# Shaping a minibinder for a bacterial RNA methyltransferase

The target, an RNA methyltransferase from candidate-phyla bacteria: MEREIVLLAHNIRSLWNVGSLFRTCDAFGVKKLCLTGYTATPPRREISKTALGSEEYVAWEYHRDSLNVINELRNGGYTIVALEQTDDAQTLSQFDAHEKMCLVVGHEVTGVPKEILELCDAKVQIPMKGKKESLNVAVAAGVAMYSLTIT

The starting design, a 68-residue minibinder: SSFIEELLERIAEDPREAVEVLVPLARQGNPYERYVLRALAQQALDDLFDDEEEAQEALERWEEEVRQ

Predicted complex (target, then binder):
Amino acid sequence: MEREIVLLAHNIRSLWNVGSLFRTCDAFGVKKLCLTGYTATPPRREISKTALGSEEYVAWEYHRDSLNVINELRNGGYTIVALEQTDDAQTLSQFDAHEKMCLVVGHEVTGVPKEILELCDAKVQIPMKGKKESLNVAVAAGVAMYSLTIT
Amino acid sequence: SSFIEELLERIAEDPREAVEVLVPLARQGNPYERYVLRALAQQALDDLFDDEEEAQEALERWEEEVRQ
């Protein structure tokens, strides 16, 4: 695998989702998980229940200020991509993945804030045809990581 | 259009059926396919259970069934 992917999780509300994001990062060999804003960090019991030890293998950092992290990654050659379910986002299946990428996921209800989106090079979405209009953020990250690393 | 997108549509229509269908698919998958199918099962179970802890317990049982 030549791709180098960082996952940035901004203001994730659910500790269960934080733990699931750790498992996703471990499963797909993500280089680093950046937990930003109000996102809780290990150790937390609820995180451990869903992470199942992966928080010990996945390199991770906490940063209050997501914009600084994004700028540092961009200066390091990372393409910054938001996972956001909006009409103007390109579909994940049509997105041409880069060798160095940072995937950004946001708050379960409010999504990725506008100031972060303005620093992103692209927005991608997972097309939904049913009546349900959004995916759980950890599920969306897992689907996205599968698409970006395997296909 | 993709297989994953079709499964997401099935989850939206009938999450209980989707959970059952996902078991044999995950059993036949490679480790990456199994993980993404697990994510889809999680989505379906979250639709079926209001309680986050109950949904997580159901997911653990789903994972156990896949391993059999």

The site on the target combines helical surfaces around Trp16, Arg23, Thr50, Val139 and Tyr146 with a loop running from Pro127 to Asn136. The binder meets it with helices 1, 3 and 4. Every structure and outcome here is computed rather than measured. Each variant is compared with the working design, the best so far, which stays unchanged unless a swap is carried forward.

## Near the target's Trp16, Arg23 and Pro127

Q: Is tyrosine in place of the binder's Glu52 bad news for binding?

A: Yes, predicted binding weakens. Glu52, on helix 4, hydrogen-bonds to the target's Ser14 and rests against Trp16. Tyrosine keeps only the Trp16 contact, and the binder's Gln56 loses Trp16 and Thr50, suggesting that the ring unsettles its neighbourhood.

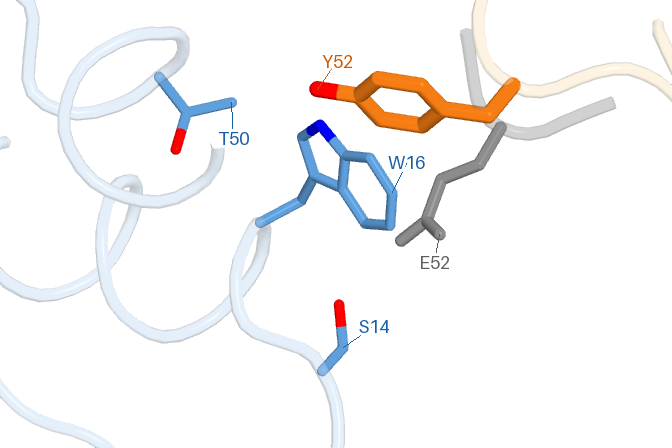
Tyrosine (orange) in place of Glu52 (gray), with the target's Ser14, Trp16 and Thr50 (blue). The close-ups each come from a single predicted structure, whose polar contacts are dashed; a bond that most other predictions lack is treated as absent in the text.

Q: Isoleucine in place of the binder's Arg38 would impair recognition. True?

A: True, in the prediction. Arg38, on helix 3, lies near the target's Arg23, so removing a positive charge might seem helpful. Yet the variant has no reliable pose, leaving the cause unclear.

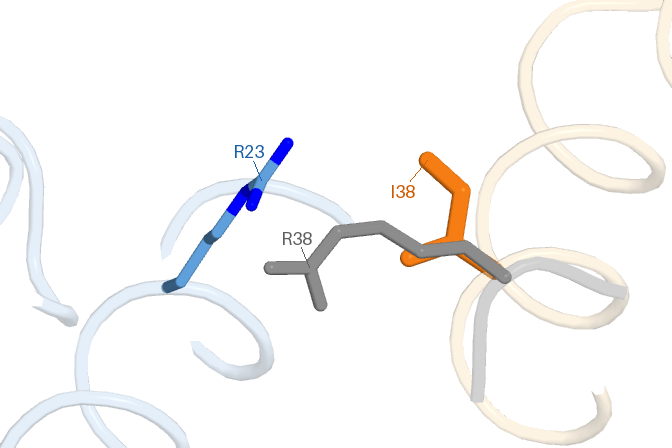
Isoleucine in place of Arg38, with the target's Arg23.

Q: Before I order arginine in place of the binder's Glu63, does it hurt binding?

A: Yes, predicted binding suffers badly. Glu63, on helix 4, forms a salt bridge with the target's Arg23. The variant cannot be placed confidently, but reversing the charge plausibly turns attraction into repulsion.

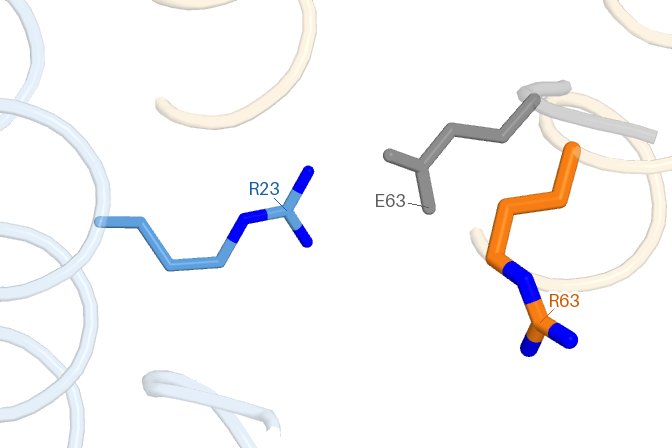
Arginine in place of Glu63, laid onto the earlier design's pose, with the target's Arg23.

Q: Does alanine in place of the binder's Glu5 bring stronger binding?

A: No, modelled binding weakens. Glu5, on helix 1, leans on the target's Pro127, which alanine seems too short to reach. The binder's Ile4 also loses the target's Val143, and its Tyr35 loses a hydrogen bond to the target's Thr24 backbone.

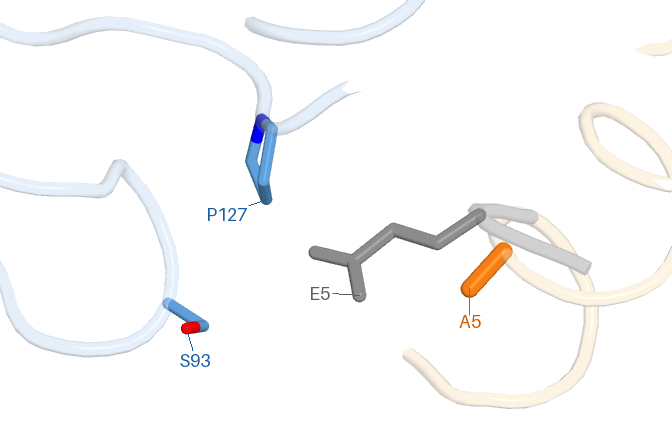
Alanine in place of Glu5, with the target's Ser93 and Pro127.

Q: How does glutamine in place of the binder's Arg38 affect binding?

A: Unfavourably: predicted binding drops. The pose is again uncertain. With greasy and polar replacements both faring worse, arginine apparently offers something that outweighs the like charge of the target's Arg23.

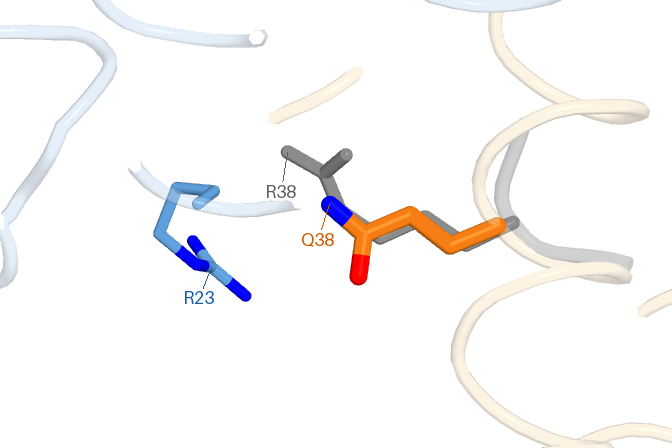
Glutamine in place of Arg38, with the target's Arg23.

## Around the target's Tyr146 and Thr50

Q: Is tryptophan in place of the binder's Phe3 bad news?

A: No, it is very good news: predicted binding improves greatly. Phe3, on helix 1, has no consistent target contact, whereas tryptophan lies against the target's Tyr146. Its larger ring probably spans a gap that phenylalanine cannot. The swap is carried forward.

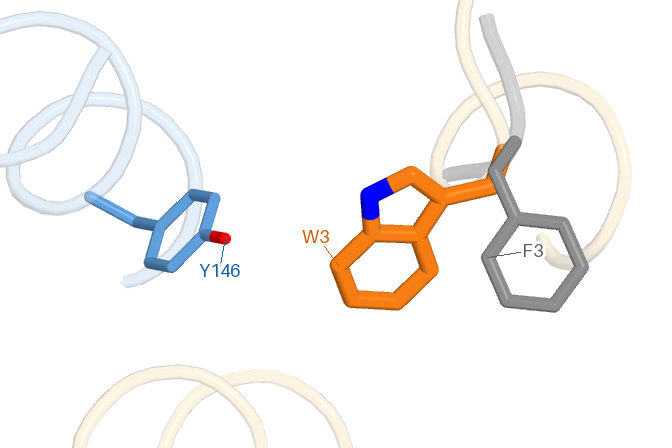
Tryptophan in place of Phe3, with the target's Tyr146.

Q: Arginine in place of the binder's Glu33 would impair recognition. True?

A: True, modelled recognition is severely impaired. Both side chains sit against the target's Tyr146 from helix 3, so contacts do not explain the drop. Charge or the binder's own folding may matter.

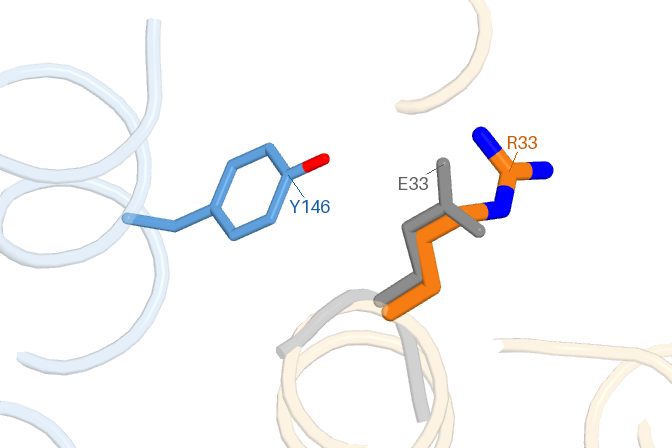
Arginine in place of Glu33, with the target's Tyr146.

Q: Before I order tyrosine in place of the binder's Gln56, does it hurt?

A: No, it is predicted to help. Gln56, on helix 4, touches the target's Trp16 and Thr50. Tyrosine keeps both, adds Lys49 and hydrogen-bonds to that residue's backbone, so a broad ring with a polar tip seems to suit this patch. Elsewhere, the binder's Arg38 settles against the target's Arg23. Tyr56 joins the working design.

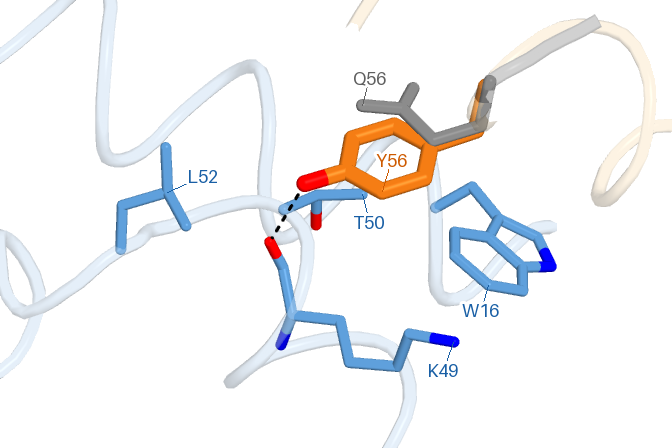
Tyrosine in place of Gln56, with the target's Trp16, Lys49, Thr50 and Leu52.

## Along the target's Val143, Arg23 and Leu135

Q: Does methionine in place of the binder's Leu40 bring stronger binding?

A: No, computed binding weakens sharply. Leu40, on helix 3, only grazes the target's Val143, and methionine makes no lasting contact. A salt bridge from the binder's Glu9 to the target's Lys129 also disappears. These changes seem small for such a drop; perhaps leucine supports the binder's core.

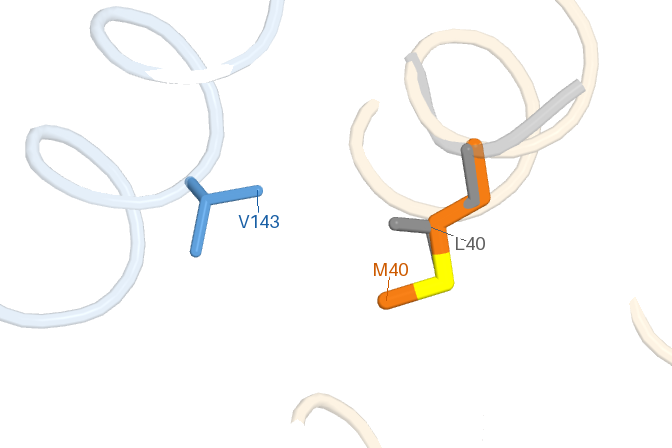
Methionine in place of Leu40, with the target's Val143.

Q: How does serine in place of the binder's Glu63 affect binding?

A: Unfavourably: predicted binding falls. Short, neutral serine gives up the salt bridge to the target's Arg23, and the binder's Arg38 stops resting on that residue. Together with the arginine variant, this points to a need for negative charge here.

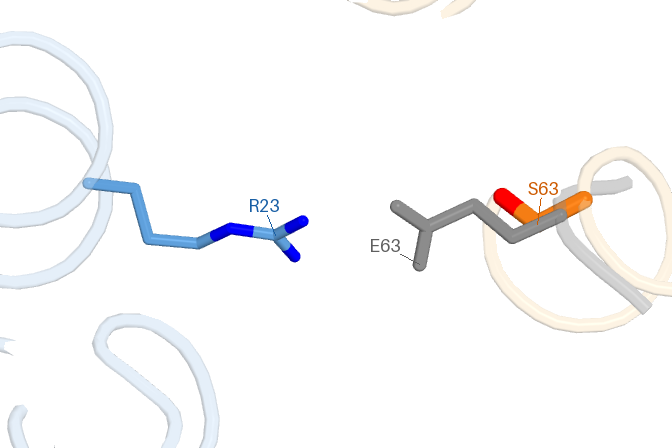
Serine in place of Glu63, with the target's Arg23.

Q: Is arginine in place of the binder's Gln43 bad news?

A: Yes, modelled binding weakens. From helix 3, Gln43 hydrogen-bonds to the target's backbone at Ser134 and Asn136 and touches Leu135 and Val139. Arginine keeps only Leu135, and the binder's Asp46 loses its bond to the target's Asn136. Glutamine's shorter amide probably matches this loop better.

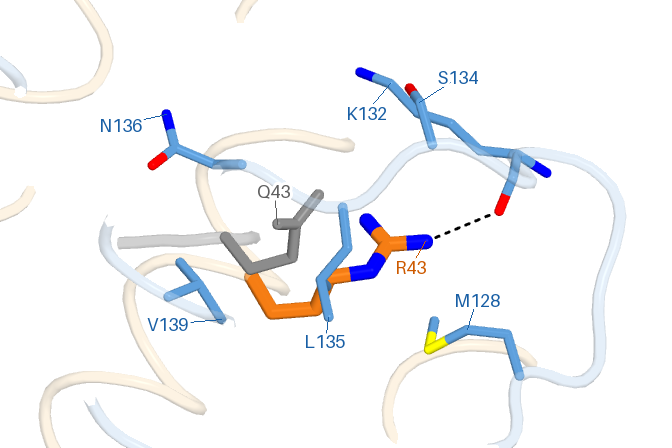
Arginine in place of Gln43, with target residues including Ser134, Leu135, Asn136 and Val139.

## Across the binder's helices 2, 3 and 4

Q: Glutamate in place of the binder's Val23 would impair recognition. True?

A: Not true; recognition is predicted to improve. Neither side chain, on helix 2, steadily touches the target, so the benefit is presumably indirect. The binder's Asp47 gains a salt bridge to the target's Lys132 while its Glu9 loses the one to Lys129, leaving no clear explanation. The swap is kept.

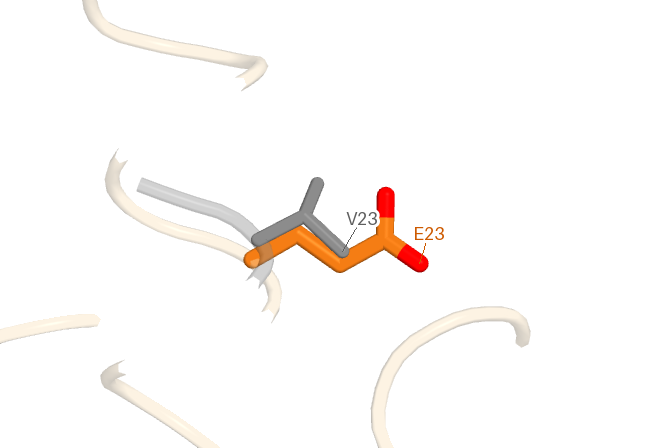
Glutamate in place of Val23, with no target residue close enough to draw.

Q: Before I order glutamate in place of the binder's Tyr56, does it hurt?

A: Yes, predicted binding suffers heavily. In the current working design, Tyr56 covers the target's Trp16, Ser20 and Thr50 and hydrogen-bonds to Asn17. Glutamate retains just Trp16 and Thr50, as glutamine did, which again suggests that the ring's reach matters.

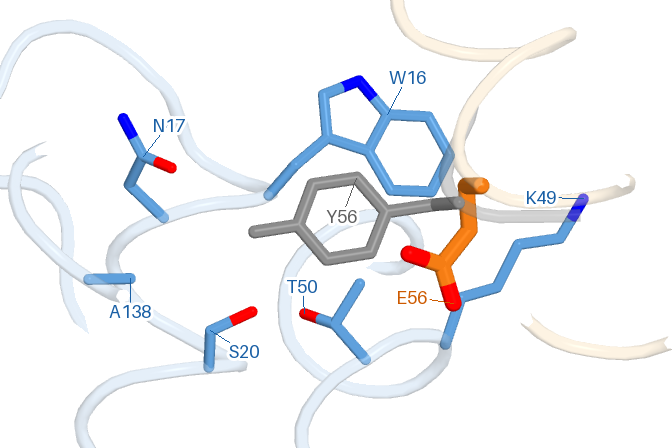
Glutamate in place of Tyr56, with target residues including Trp16, Asn17, Ser20 and Thr50.

Q: Does lysine in place of the binder's Ala39 bring stronger binding?

A: No, modelled binding weakens. Lysine keeps this helix 3 position's contact with the target's Val139 and adds a hydrogen bond to Ser20, but the binder's Val36 loses the target's Val143. Burying a charge on a largely nonpolar surface may cost more than the bond repays.

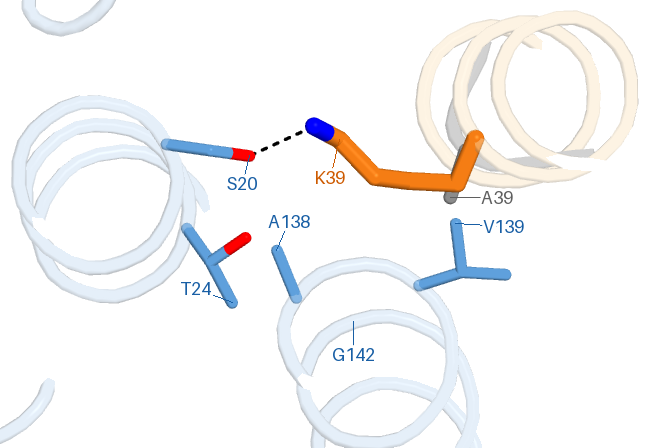
Lysine in place of Ala39, with target residues including Ser20, Val139 and Gly142.

Q: How does histidine in place of the binder's Glu57 affect binding?

A: Neutrally: predicted binding is about the same. Either side chain merely brushes the target's Lys49 from helix 4, so probably little is at stake. Glu57 stays.

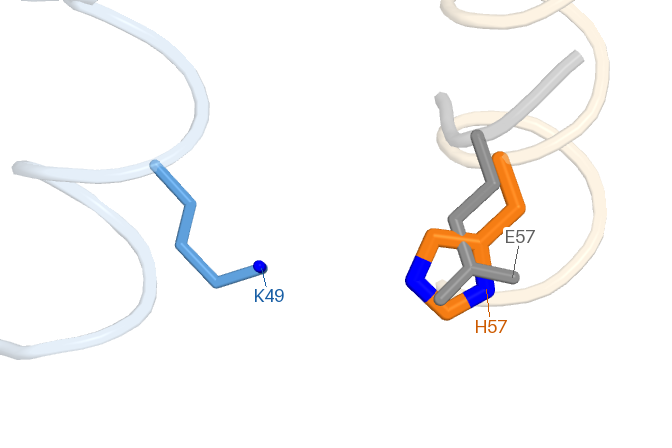
Histidine in place of Glu57, with the target's Lys49.

Q: Are leucine in place of the binder's Ala39 and arginine in place of its Glu60, together, bad news?

A: No, they are good news for predicted binding. Leucine extends alanine's contact with the target's Val139 to Gly142, plausibly filling the room left by glycine's missing side chain. On helix 4, Arg60 reaches the target's Leu52, where glutamate had no stable partner. Neither swap can be credited alone, and both are carried forward.

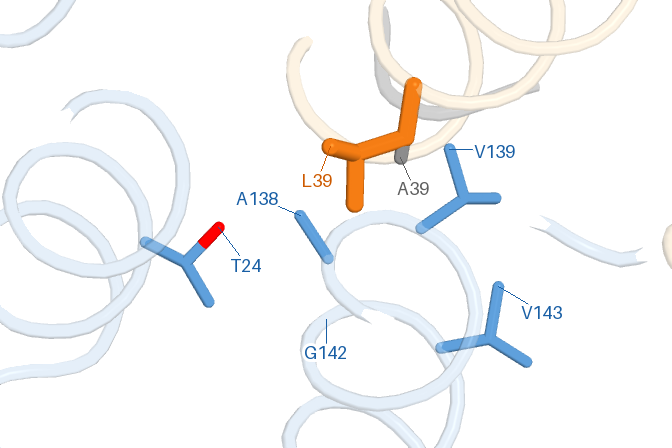
Leucine in place of Ala39, with target residues including Val139, Gly142 and Val143.

## The binder's helix 3 face

Q: Glutamate in place of the binder's Asp47 would impair recognition. True?

A: Not true; modelled recognition holds roughly steady. Both acids only skim the target's Ser134, and the extra length finds no new partner. Asp47 stays.

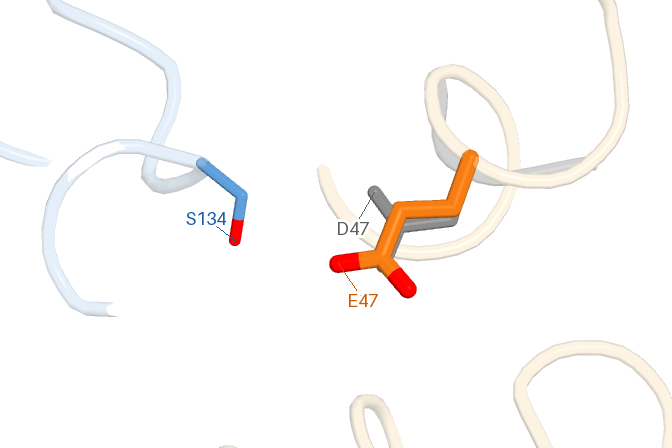
Glutamate in place of Asp47, with the target's Ser134.

Q: Before I order methionine in place of both the binder's Glu33 and Leu39, does the pair hurt?

A: Yes, predicted binding suffers. Position 33 still meets the target's Tyr146, and position 39 still meets Val139 and Gly142. The unchanged contacts offer no explanation, and neither swap can be singled out.

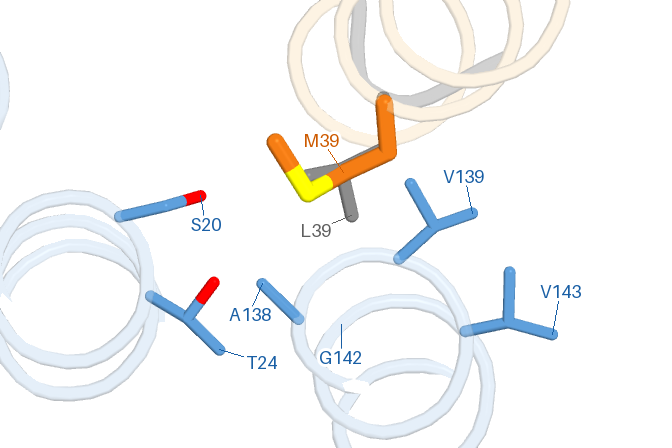
Methionine in place of Leu39, with target residues including Val139, Gly142 and Val143.

Q: Does leucine in place of the binder's Gln42 bring stronger binding?

A: No, predicted binding roughly matches the working design's. Leucine keeps the contact with the target's Val139 but cannot hydrogen-bond to Ser20. The binder's Tyr56 shifts from the target's Lys49 toward Asn17 and Ser20, perhaps compensating. Gln42 stays.

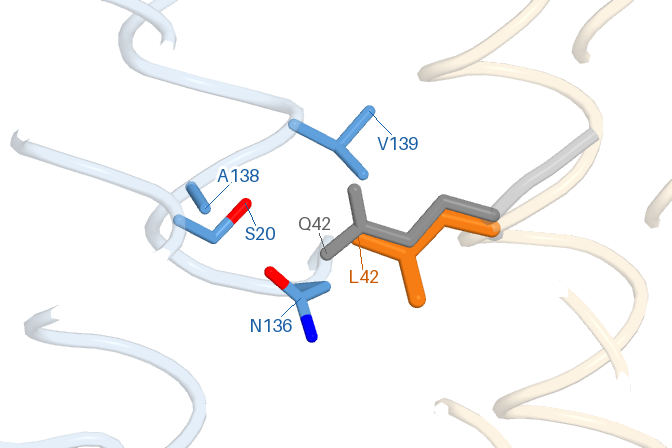
Leucine in place of Gln42, with the target's Ser20, Asn136, Ala138 and Val139.

## The whole interface

The best design overall carries Trp3, Glu23, Leu39, Tyr56 and Arg60. It is predicted to bind far better than the starting design, with a confidently modelled interface.

Its sequence: SSWIEELLERIAEDPREAVEVLEPLARQGNPYERYVLRLLAQQALDDLFDDEEEAYEALRRWEEEVRQ

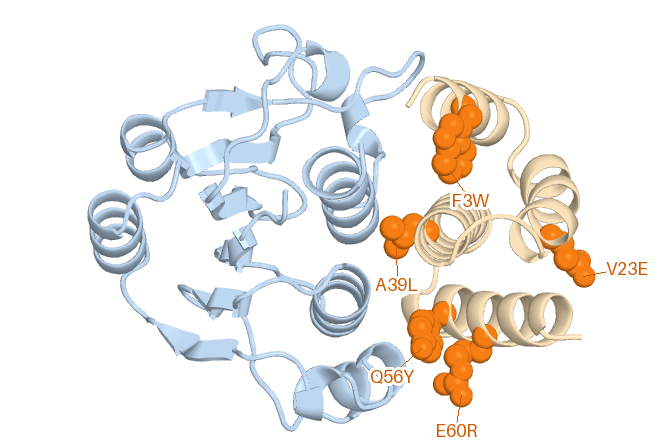
The final complex, with the target pale blue, the binder pale orange and side chains that differ from the start as orange spheres.

## What this target wants

The predictions favour large aromatics at two binder positions: tryptophan at 3, against the target's Tyr146, and tyrosine at 56, over its Trp16 and Thr50. Between them, the binder's Tyr32, Tyr35 and Val36, never varied, cover the target's Thr24, Phe28 and Tyr146. The binder's Leu39, supported only in combination with Arg60, fits against the target's Val139 and Gly142.

They also favour specific polar partners from the binder: Glu63 for the target's Arg23, Glu52 for its Ser14 and Gln43 for its loop backbone. Glu5, Glu23, Glu33, Arg38 and Leu40 are worth keeping in the binder, though their roles are less clear.

The swaps predicted to cost most are arginine at binder position 33 or 63, methionine at 40 and glutamate at 56; lysine at 39 and arginine at 43 are also best avoided. Positions 42, 47 and 57 tolerate the replacements tried.